Side-chain replacements in a minibinder for a Bacillaceae enoyl-CoA hydratase/isomerase

The target is an enoyl-CoA hydratase/isomerase family protein from Bacillaceae.

Target sequence: MGETITYHLNAGGYGEIRLNRPEKRNAISLQMAKELKNALNYFRVQEIKFLLITANGEKIFCAGGDLNDLHGQLSKEEAFNRLVPMKEVLWEIVNFPVPVICLLIGDAYGGGCELATACDLRIASRETKFGFIQAKLGIVPGWGGGALLYEKVHPDFAFQWIIEGKVYDAKTLERKGWIHRVAEKSAILDEEQLLKPYMQRSRQQMKLIKKQYIKNLLQKPILASMTEEVKNSASLWDSPEHISAVEKFLARPS

Starting binder: MSDKEFDDLLKFLEELAKDADDDDDDDDDDDDIQYIFAQYFISYYSSRGYSPEEIKELAESLIN

Predicted structure:
């Protein structure tokens, strides 16, 4: 049995977590969510300066949730409970005691964007694309990443992005403040040089800076907003808009 | 349905969407986006009691 998440302590003084289902476009199953929690708990007790979250594979960082866990006859309550583990993962990332850097080596969609948004900083390869595409499916973000987006970029842009579900390139999202650095592929392969500005800080500096950032972020009831988002997403599962959207993918233009 | 049945349906839908996608294509026809929509299609109908075979038949009828 292969691990769906791999992680190790890097000699540069940081933890590294990798999504490891590239054959499934790194779609996140319930097992993967559990492994993510285990990795976060492991690093919470390590003396690291920061945590890096990235992915194995070259094309895609994360395509969102693995809906294999949501198939079958499920009540709205059961569907909600199946989504909650990733809300908890996102919340643990937000409250992680040192900065969390997302290295977007590939594209992210839906829940993949929600996971990246929960991280404190996003570094992307130049050729990557990202979309909060949930609206195109007739639903809304389902892990709490939409609630977080309003706090991570200009709220009018977050509103526009969630409503439209548009796919943007890395350079555009750098201008919008969602991507903090765009790097060439060759630079991504040299993690030590890429991450040098963060490795040059002390662990105590990083802890104090993250603590202040968390205090600022949590002046609003973010956890409650994230919980409400999961409920709202589950409530749209039976909607005519959701069924129309999923069928339209296969239907010929009318 | 089993994990294998879900994966087999997913591959079937991805191939079916490729056969239907011969028009003025744009980036929304990306294989990764097709994968995402196929997952939602299966999950939606499976949650309403459709068997894997019924889901295949429904998908084929929508393409025509």
């Amino acid at each position: 049995m292969g691990e769906t998440i791999t992680y190790h302590l890097n000699a540069g003084g940081y933890g590294e977590i990798r999504l490891n289902r590239p054959e499934k476009r790194n779609a996140i199953s319930l097992q993967m969510a559990k492994e993510l929690k285990n990795a976060l708990n492991y690093f919470r007790v390590q003396e690291i300066k920061f945590l890096l979250i990235t992915a194995n594979g070259e094309k895609i960082f994360c395509a969102g949730g693995d809906l294999n866990d949501l198939h079958g006859q499920l009540s709205k309550e059961e569907a909600f409970n199946r989504l909650v583990p990733m809300k908890e993962v996102l919340w643990e990332i937000v409250n992680f005691p040192v900065p969390v850097i997302c290295l977007l080596i590939g594209d992210a969609y839906g829940g993949g964007c929600e996971l990246a948004t929960a991280c404190d900083l996003r570094i992307a390869s130049r050729e990557t694309k990202f979309g909060f595409i949930q609206a195109k499916l007739g639903i809304v973000p389902g892990w709490g990443g939409g609630a977080l987006l309003y706090e991570k970029v200009h709220p009018d842009f977050a509103f526009q992005w969630i409503i439209e579900g548009k796919v943007y390139d890395a350079k555009t999202l750098e201008r919008k403040g969602w991507i903090h650095r765009v790097a060439e592929k060759s630079a991504i392969l040299d993690e030590e040089q890429l991450l040098k500005p963060y490795m040059q800080r002390s662990r105590q500096q990083m802890k104090l800076i993250k603590k202040q950032y968390i205090k600022n972020l949590l002046q609003k009831p973010i956890l409650a907003s994230m919980t409400e988002e999961v409920k709202n997403s589950a409530s749209l599962w039976d909607s005519p808009e959701h069924i129309s959207a999923v069928e339209k993918f296969l239907a010929r233009p009318s | 349905m089993s994990d294998k049945e879900f994966d087999d349906l997913l591959k079937f839908l991805e191939e079916l969407a490729k056969d239907a996608d011969d028009d003025d294509d744009d980036d929304d026809d990306d294989d990764d986006i097709q994968y995402i929509f196929a997952q939602y299609f299966i999950s939606y109908y499976s949650s309403r009691g459709y068997s894997p075979e019924e889901i295949k038949e429904l998908a084929e009828s929508l393409i025509n």

All structures are computed, and each effect comes from comparing predicted interfaces, not from measurement.

Binding is evaluated first for L62F, which is predicted neither to help nor to hurt. Leu62, in the binder's third helix, rests against target Glu247. Phenylalanine keeps this contact and also reaches Leu250, to no evident advantage. The parent sequence, meaning the best design so far, keeps its leucine.

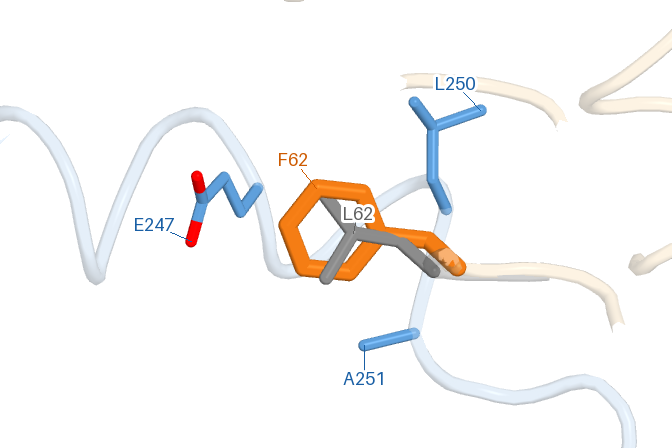
L62F is shown beside Glu247, Leu250 and Ala251, with the old side chain gray, the new one orange and target residues blue. Each close-up shows one of several predicted models, with close polar atoms joined by dashes; the description keeps to bonds found in a majority of the models.

The Q34I/F37M/S43A change, in the binder's second helix, is neutral for predicted binding. Ile34 settles against target Phe249, which glutamine only grazes, and Ala43 adds Trp237 to its contact with Leu67. Met37 retains the target's Leu137 and Phe249 but gives up Lys136. Gains and losses may cancel, and the mutant is not kept.

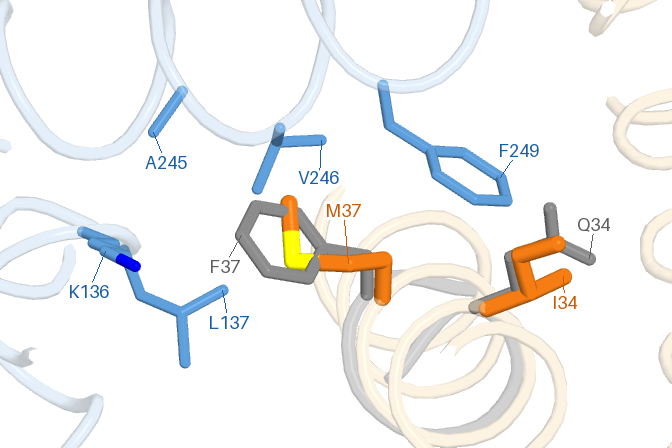
F37M and Q34I are shown with target Lys136, Leu137, Ala245, Val246 and Phe249.

Following S47A, the target is predicted to be bound about as well as by the parent sequence. Binder Ser47 only skirts the target's Gly72–Leu74 loop, as does alanine, so the hydroxyl appears to contribute little. Serine stays.

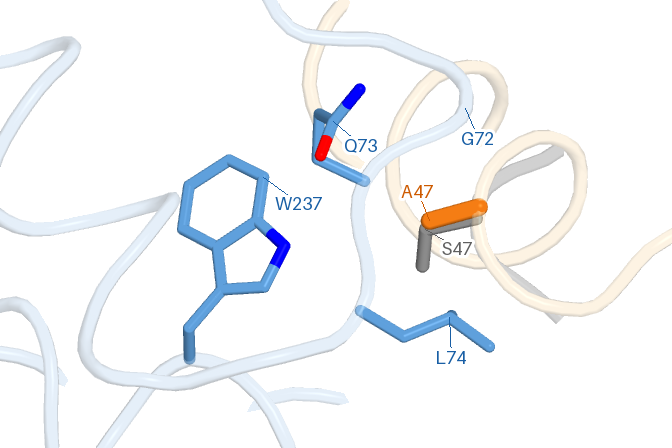
S47A is shown near target Gly72, Gln73, Leu74 and Trp237.

I33L in the binder is expected to raise affinity for the target. Ile33, in the second helix, lies against target Tyr109, whereas leucine also reaches Ile133 and Phe249. The two side chains are equal in size, but leucine branches farther from the backbone, which probably lets it span this hydrophobic patch. Nearby, binder Phe37 gains contact with target Leu250. Leu33 enters the parent sequence.

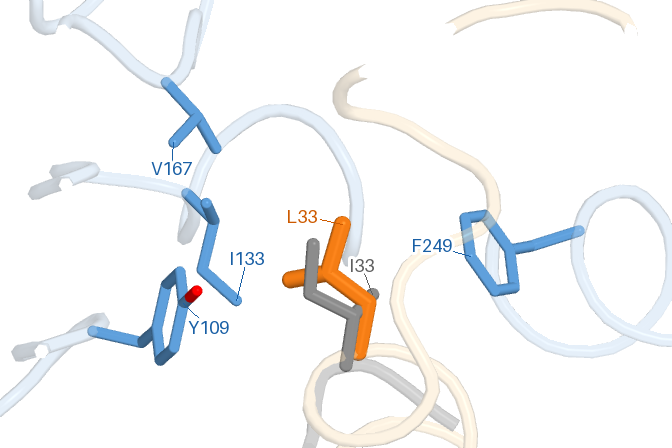
I33L is shown among target Tyr109, Ile133, Val167 and Phe249.

Evaluation of Y35F predicts weaker binding. Tyr35, in the same helix, lies against target Arg25 and hydrogen-bonds to the backbone of Lys24. Phenylalanine keeps Arg25 and touches Ala63 but cannot form the bond, and binder Leu33 and Phe37 lose some hydrophobic contacts. The smaller side chain apparently offers too little in exchange, so tyrosine is retained.

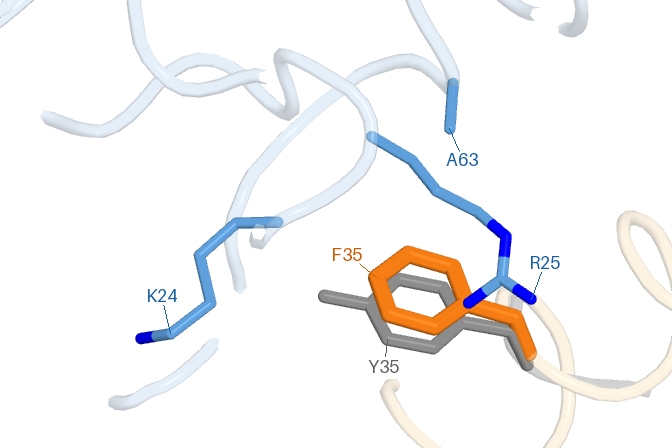
Y35F is shown beside target Lys24, Arg25 and Ala63.

The D29W change lowers predicted affinity. Asp29, early in the binder's second helix, forms a salt bridge with target Arg252. Tryptophan trades this for contact with Phe249, which binder Leu33 no longer reaches. The position seems better served by an acid than by a ring that may compete with its neighbor, and the mutant is discarded.

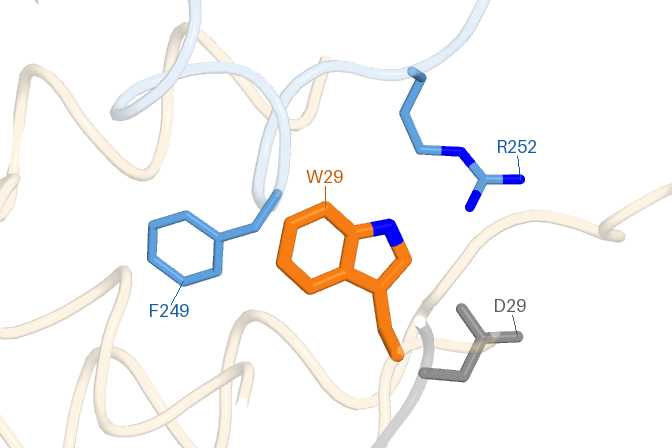
D29W is shown with target Phe249 and Arg252.

Following D21R/Y35D/Y40M, the target is expected to be bound less well than by the parent sequence. Arg21, in a binder loop, brings a positive charge close to target Arg252. Asp35 gains a salt bridge with Arg25 but loses the ring and the bond to Lys24. Met40 keeps most of tyrosine's contacts, exchanging target Ile139 for Trp237. Charge repulsion and the loss of aromatic surface are both plausible causes, and none of the replacements is kept.

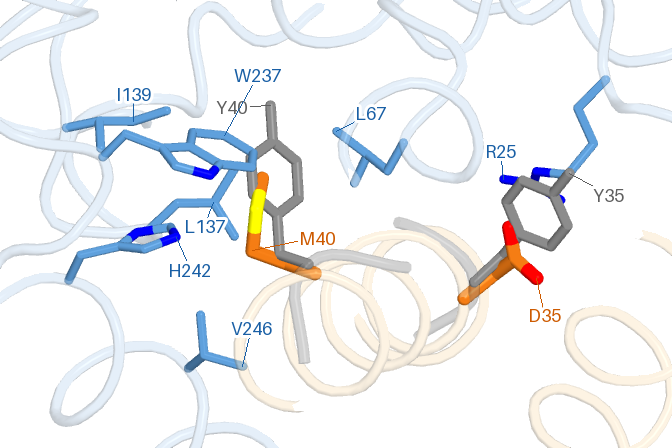
Y40M and Y35D are shown with target Arg25, Leu67, Leu137, Ile139, Trp237, His242 and Val246.

Q39R in the binder is expected to lower affinity. Gln39, midway along the second helix, hydrogen-bonds to the backbone of target Gly65 and Leu67 and nestles against Leu67. Arginine abandons these contacts for a salt bridge with Asp66. An amide fitted to the backbone appears to be worth more here than a new ion pair, and glutamine remains.

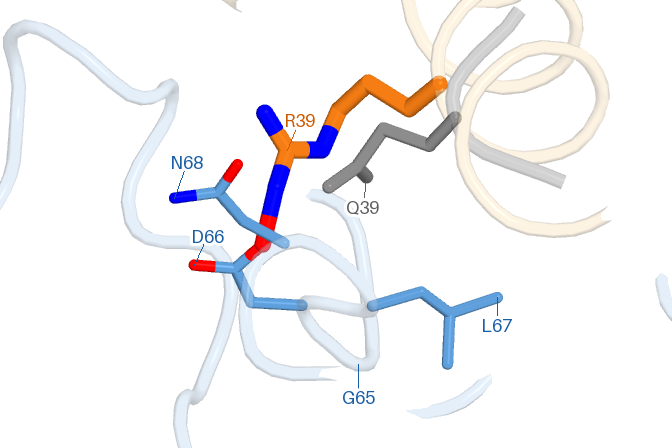
Q39R is shown beside target Gly65, Asp66, Leu67 and Asn68.

For D3K/D31S/S47N, the calculation indicates improved binding. Lys3, in the binder's first helix, keeps contact with target Asn68 and adds a backbone hydrogen bond to it and a salt bridge with Asp69. Ser31 hydrogen-bonds to Arg25, which aspartate scarcely reaches. Ser47, in the current parent, makes a main-chain bond to target Gln73, whereas asparagine bonds to the backbone of Leu70, Gly72 and Gln73 and leans on His71. Any of these replacements could account for the gain, and all are carried forward.

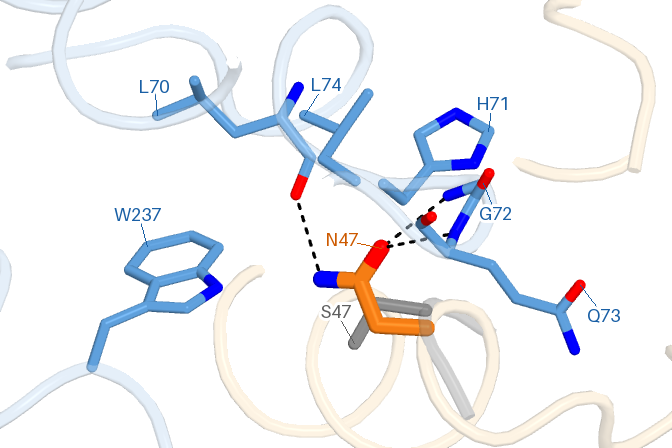
S47N is shown against the target's Leu70–Leu74 loop and Trp237.

The D30E change has no clear effect on predicted binding. At this position in the binder's second helix, either acid forms a salt bridge with target Arg252, whose flexible side chain presumably accommodates both lengths. The parent sequence keeps aspartate.

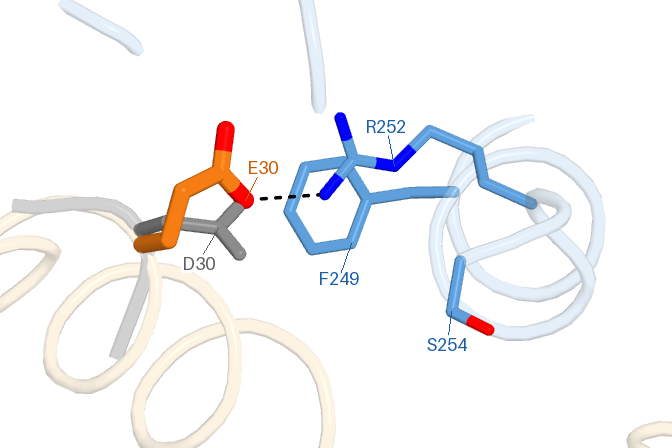
D30E is shown near target Phe249, Arg252 and Ser254.

Following D32W/G49L/I63W, the target is predicted to be bound far less well than by the parent sequence. Binder Asp32, although close to the like charge of target Asp107, forms a salt bridge with Arg25 and contacts Ile60 and Tyr109. Tryptophan loses the bridge and Tyr109, and binder Ser31 loses its bond to Arg25. Leu49 and Trp63 make firmer contact with target Gln73 and Leu250, respectively, although replacing a loop glycine can strain a binder's fold. Disruption around Arg25 is a likely contributor, but no mutant isolates it. This one is set aside.

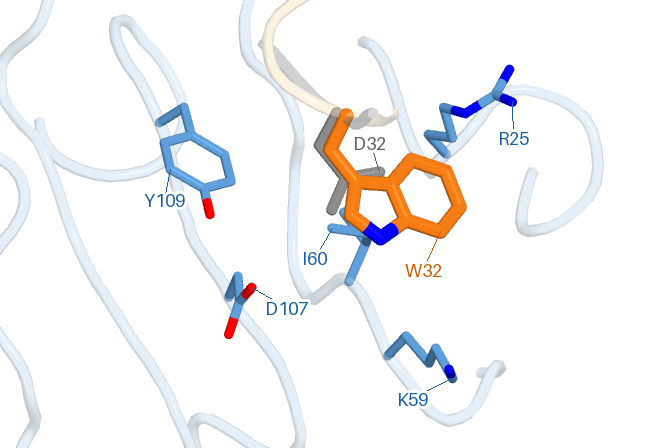
D32W is shown among target Arg25, Lys59, Ile60, Asp107 and Tyr109.

Q34K in the binder is expected to leave affinity intact. Gln34 only brushes target Phe249 and Leu250. Lysine hydrogen-bonds to the terminal Ser254, while binder Asp28 and Ser31 lose their links to target Lys59 and Arg25. As with the earlier isoleucine, the position seems tolerant, and glutamine stays.

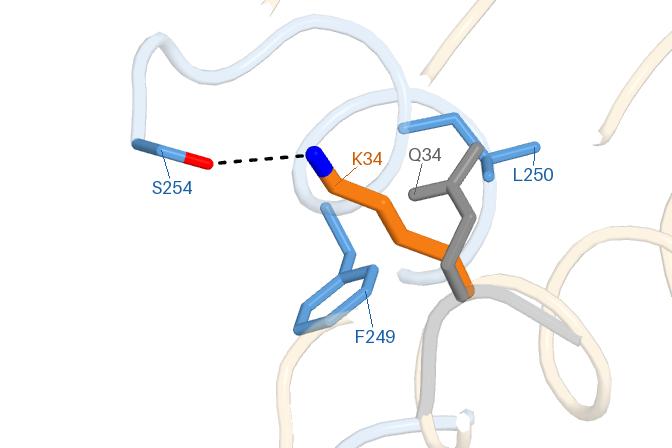
Q34K is shown near target Phe249, Leu250 and Ser254.

Binding computed for Y45E is weaker. Tyr45, late in the binder's second helix, covers target Ile243 and hydrogen-bonds to Glu247. Glutamate forfeits both interactions and sets a negative charge beside Glu247, which probably explains the decline. Tyrosine is retained.

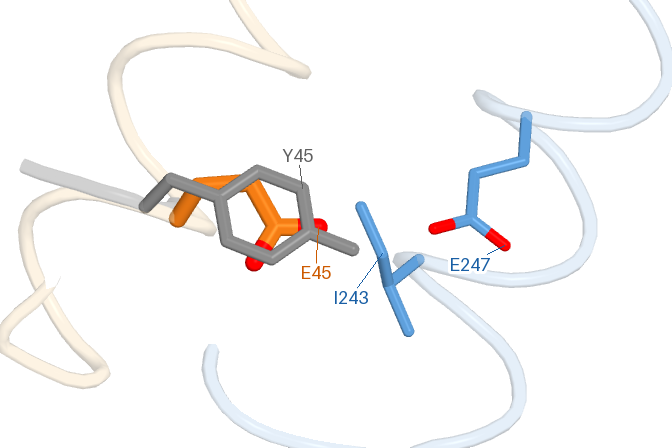
Y45E is shown beside target Ile243 and Glu247.

The D21E/F41L/R48N change leaves predicted binding about the same. Glu21 loses aspartate's hydrogen bond to target Ser254, and Leu41 keeps Val246 and Leu250 but not Glu247. Asn48 gives up arginine's salt bridge and hydrogen bond with target Asp238 and finds no lasting partner. The contacts do not explain why these losses cost so little. The parent sequence is unchanged.

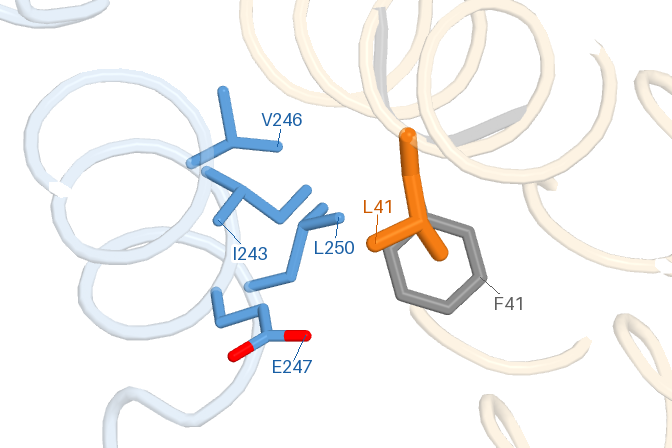
F41L is shown with target Ile243, Val246, Glu247 and Leu250.

Following D29E/Y35W/S46A, all in the second helix, the target is expected to be bound better than by the parent sequence. Binder Asp29 by now pairs with target Lys129, and glutamate preserves that bridge while trading contact with Tyr109 for Val167. Trp35 lacks tyrosine's backbone bond but spreads across target Lys24, Arg25 and Ala27, suggesting that a broader ring can supply the compensation that phenylalanine does not. Ala46 gives up serine's hydrogen bond to target His71. The individual contributions cannot be separated, and all three replacements are kept.

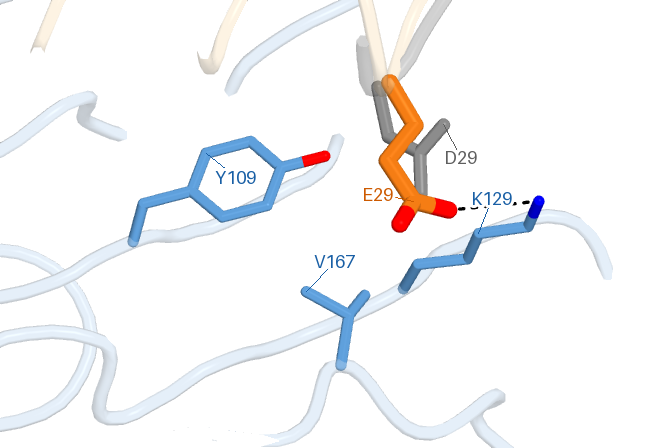
D29E is shown with target Tyr109, Lys129 and Val167.

The best design overall carries D3K/D29E/D31S/I33L/Y35W/S46A/S47N. It is predicted to bind far better than the starting binder, and its interface is modelled with confidence.

Final binder: MSKKEFDDLLKFLEELAKDADDDDDDDDEDSDLQWIFAQYFISYYANRGYSPEEIKELAESLIN

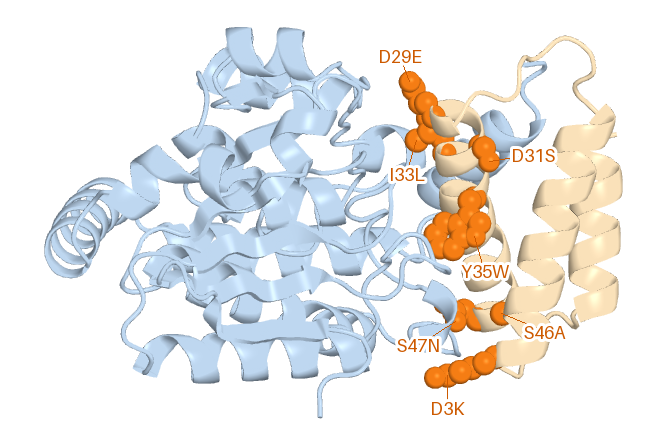
The final complex is shown with the target pale blue, the binder pale orange and the side chains that differ from the start as orange spheres.

The predictions favor a binder whose second helix presents a hydrophobic face bordered by matched polar groups. Leu33, the only replacement to improve predicted binding alone, joins Ile36, Phe37, Tyr40 and Phe41 in covering the target's Tyr109, Ile133, Leu137, Leu67, Phe249 and Leu250. Binder position 39 suits a glutamine that bonds to the target backbone, and position 45 a tyrosine that meets both Ile243 and Glu247. Position 35 suits tyrosine or, apparently, tryptophan against target Lys24 and Arg25.

At the margins, the models favor acids at binder positions 29, 30 and 32, facing target Lys129, Arg252 and Arg25. Lys3 and Asn47 complement target Asp69 and the loop around Gly72, although their support comes only from a combined mutant. Binder positions 34 and 62 appear permissive. The predictions argue against placing like charges beside target Glu247 and perhaps Arg252, exchanging the binder's bridging acids for bulky rings, or giving up the backbone bonds of Gln39 for a salt bridge.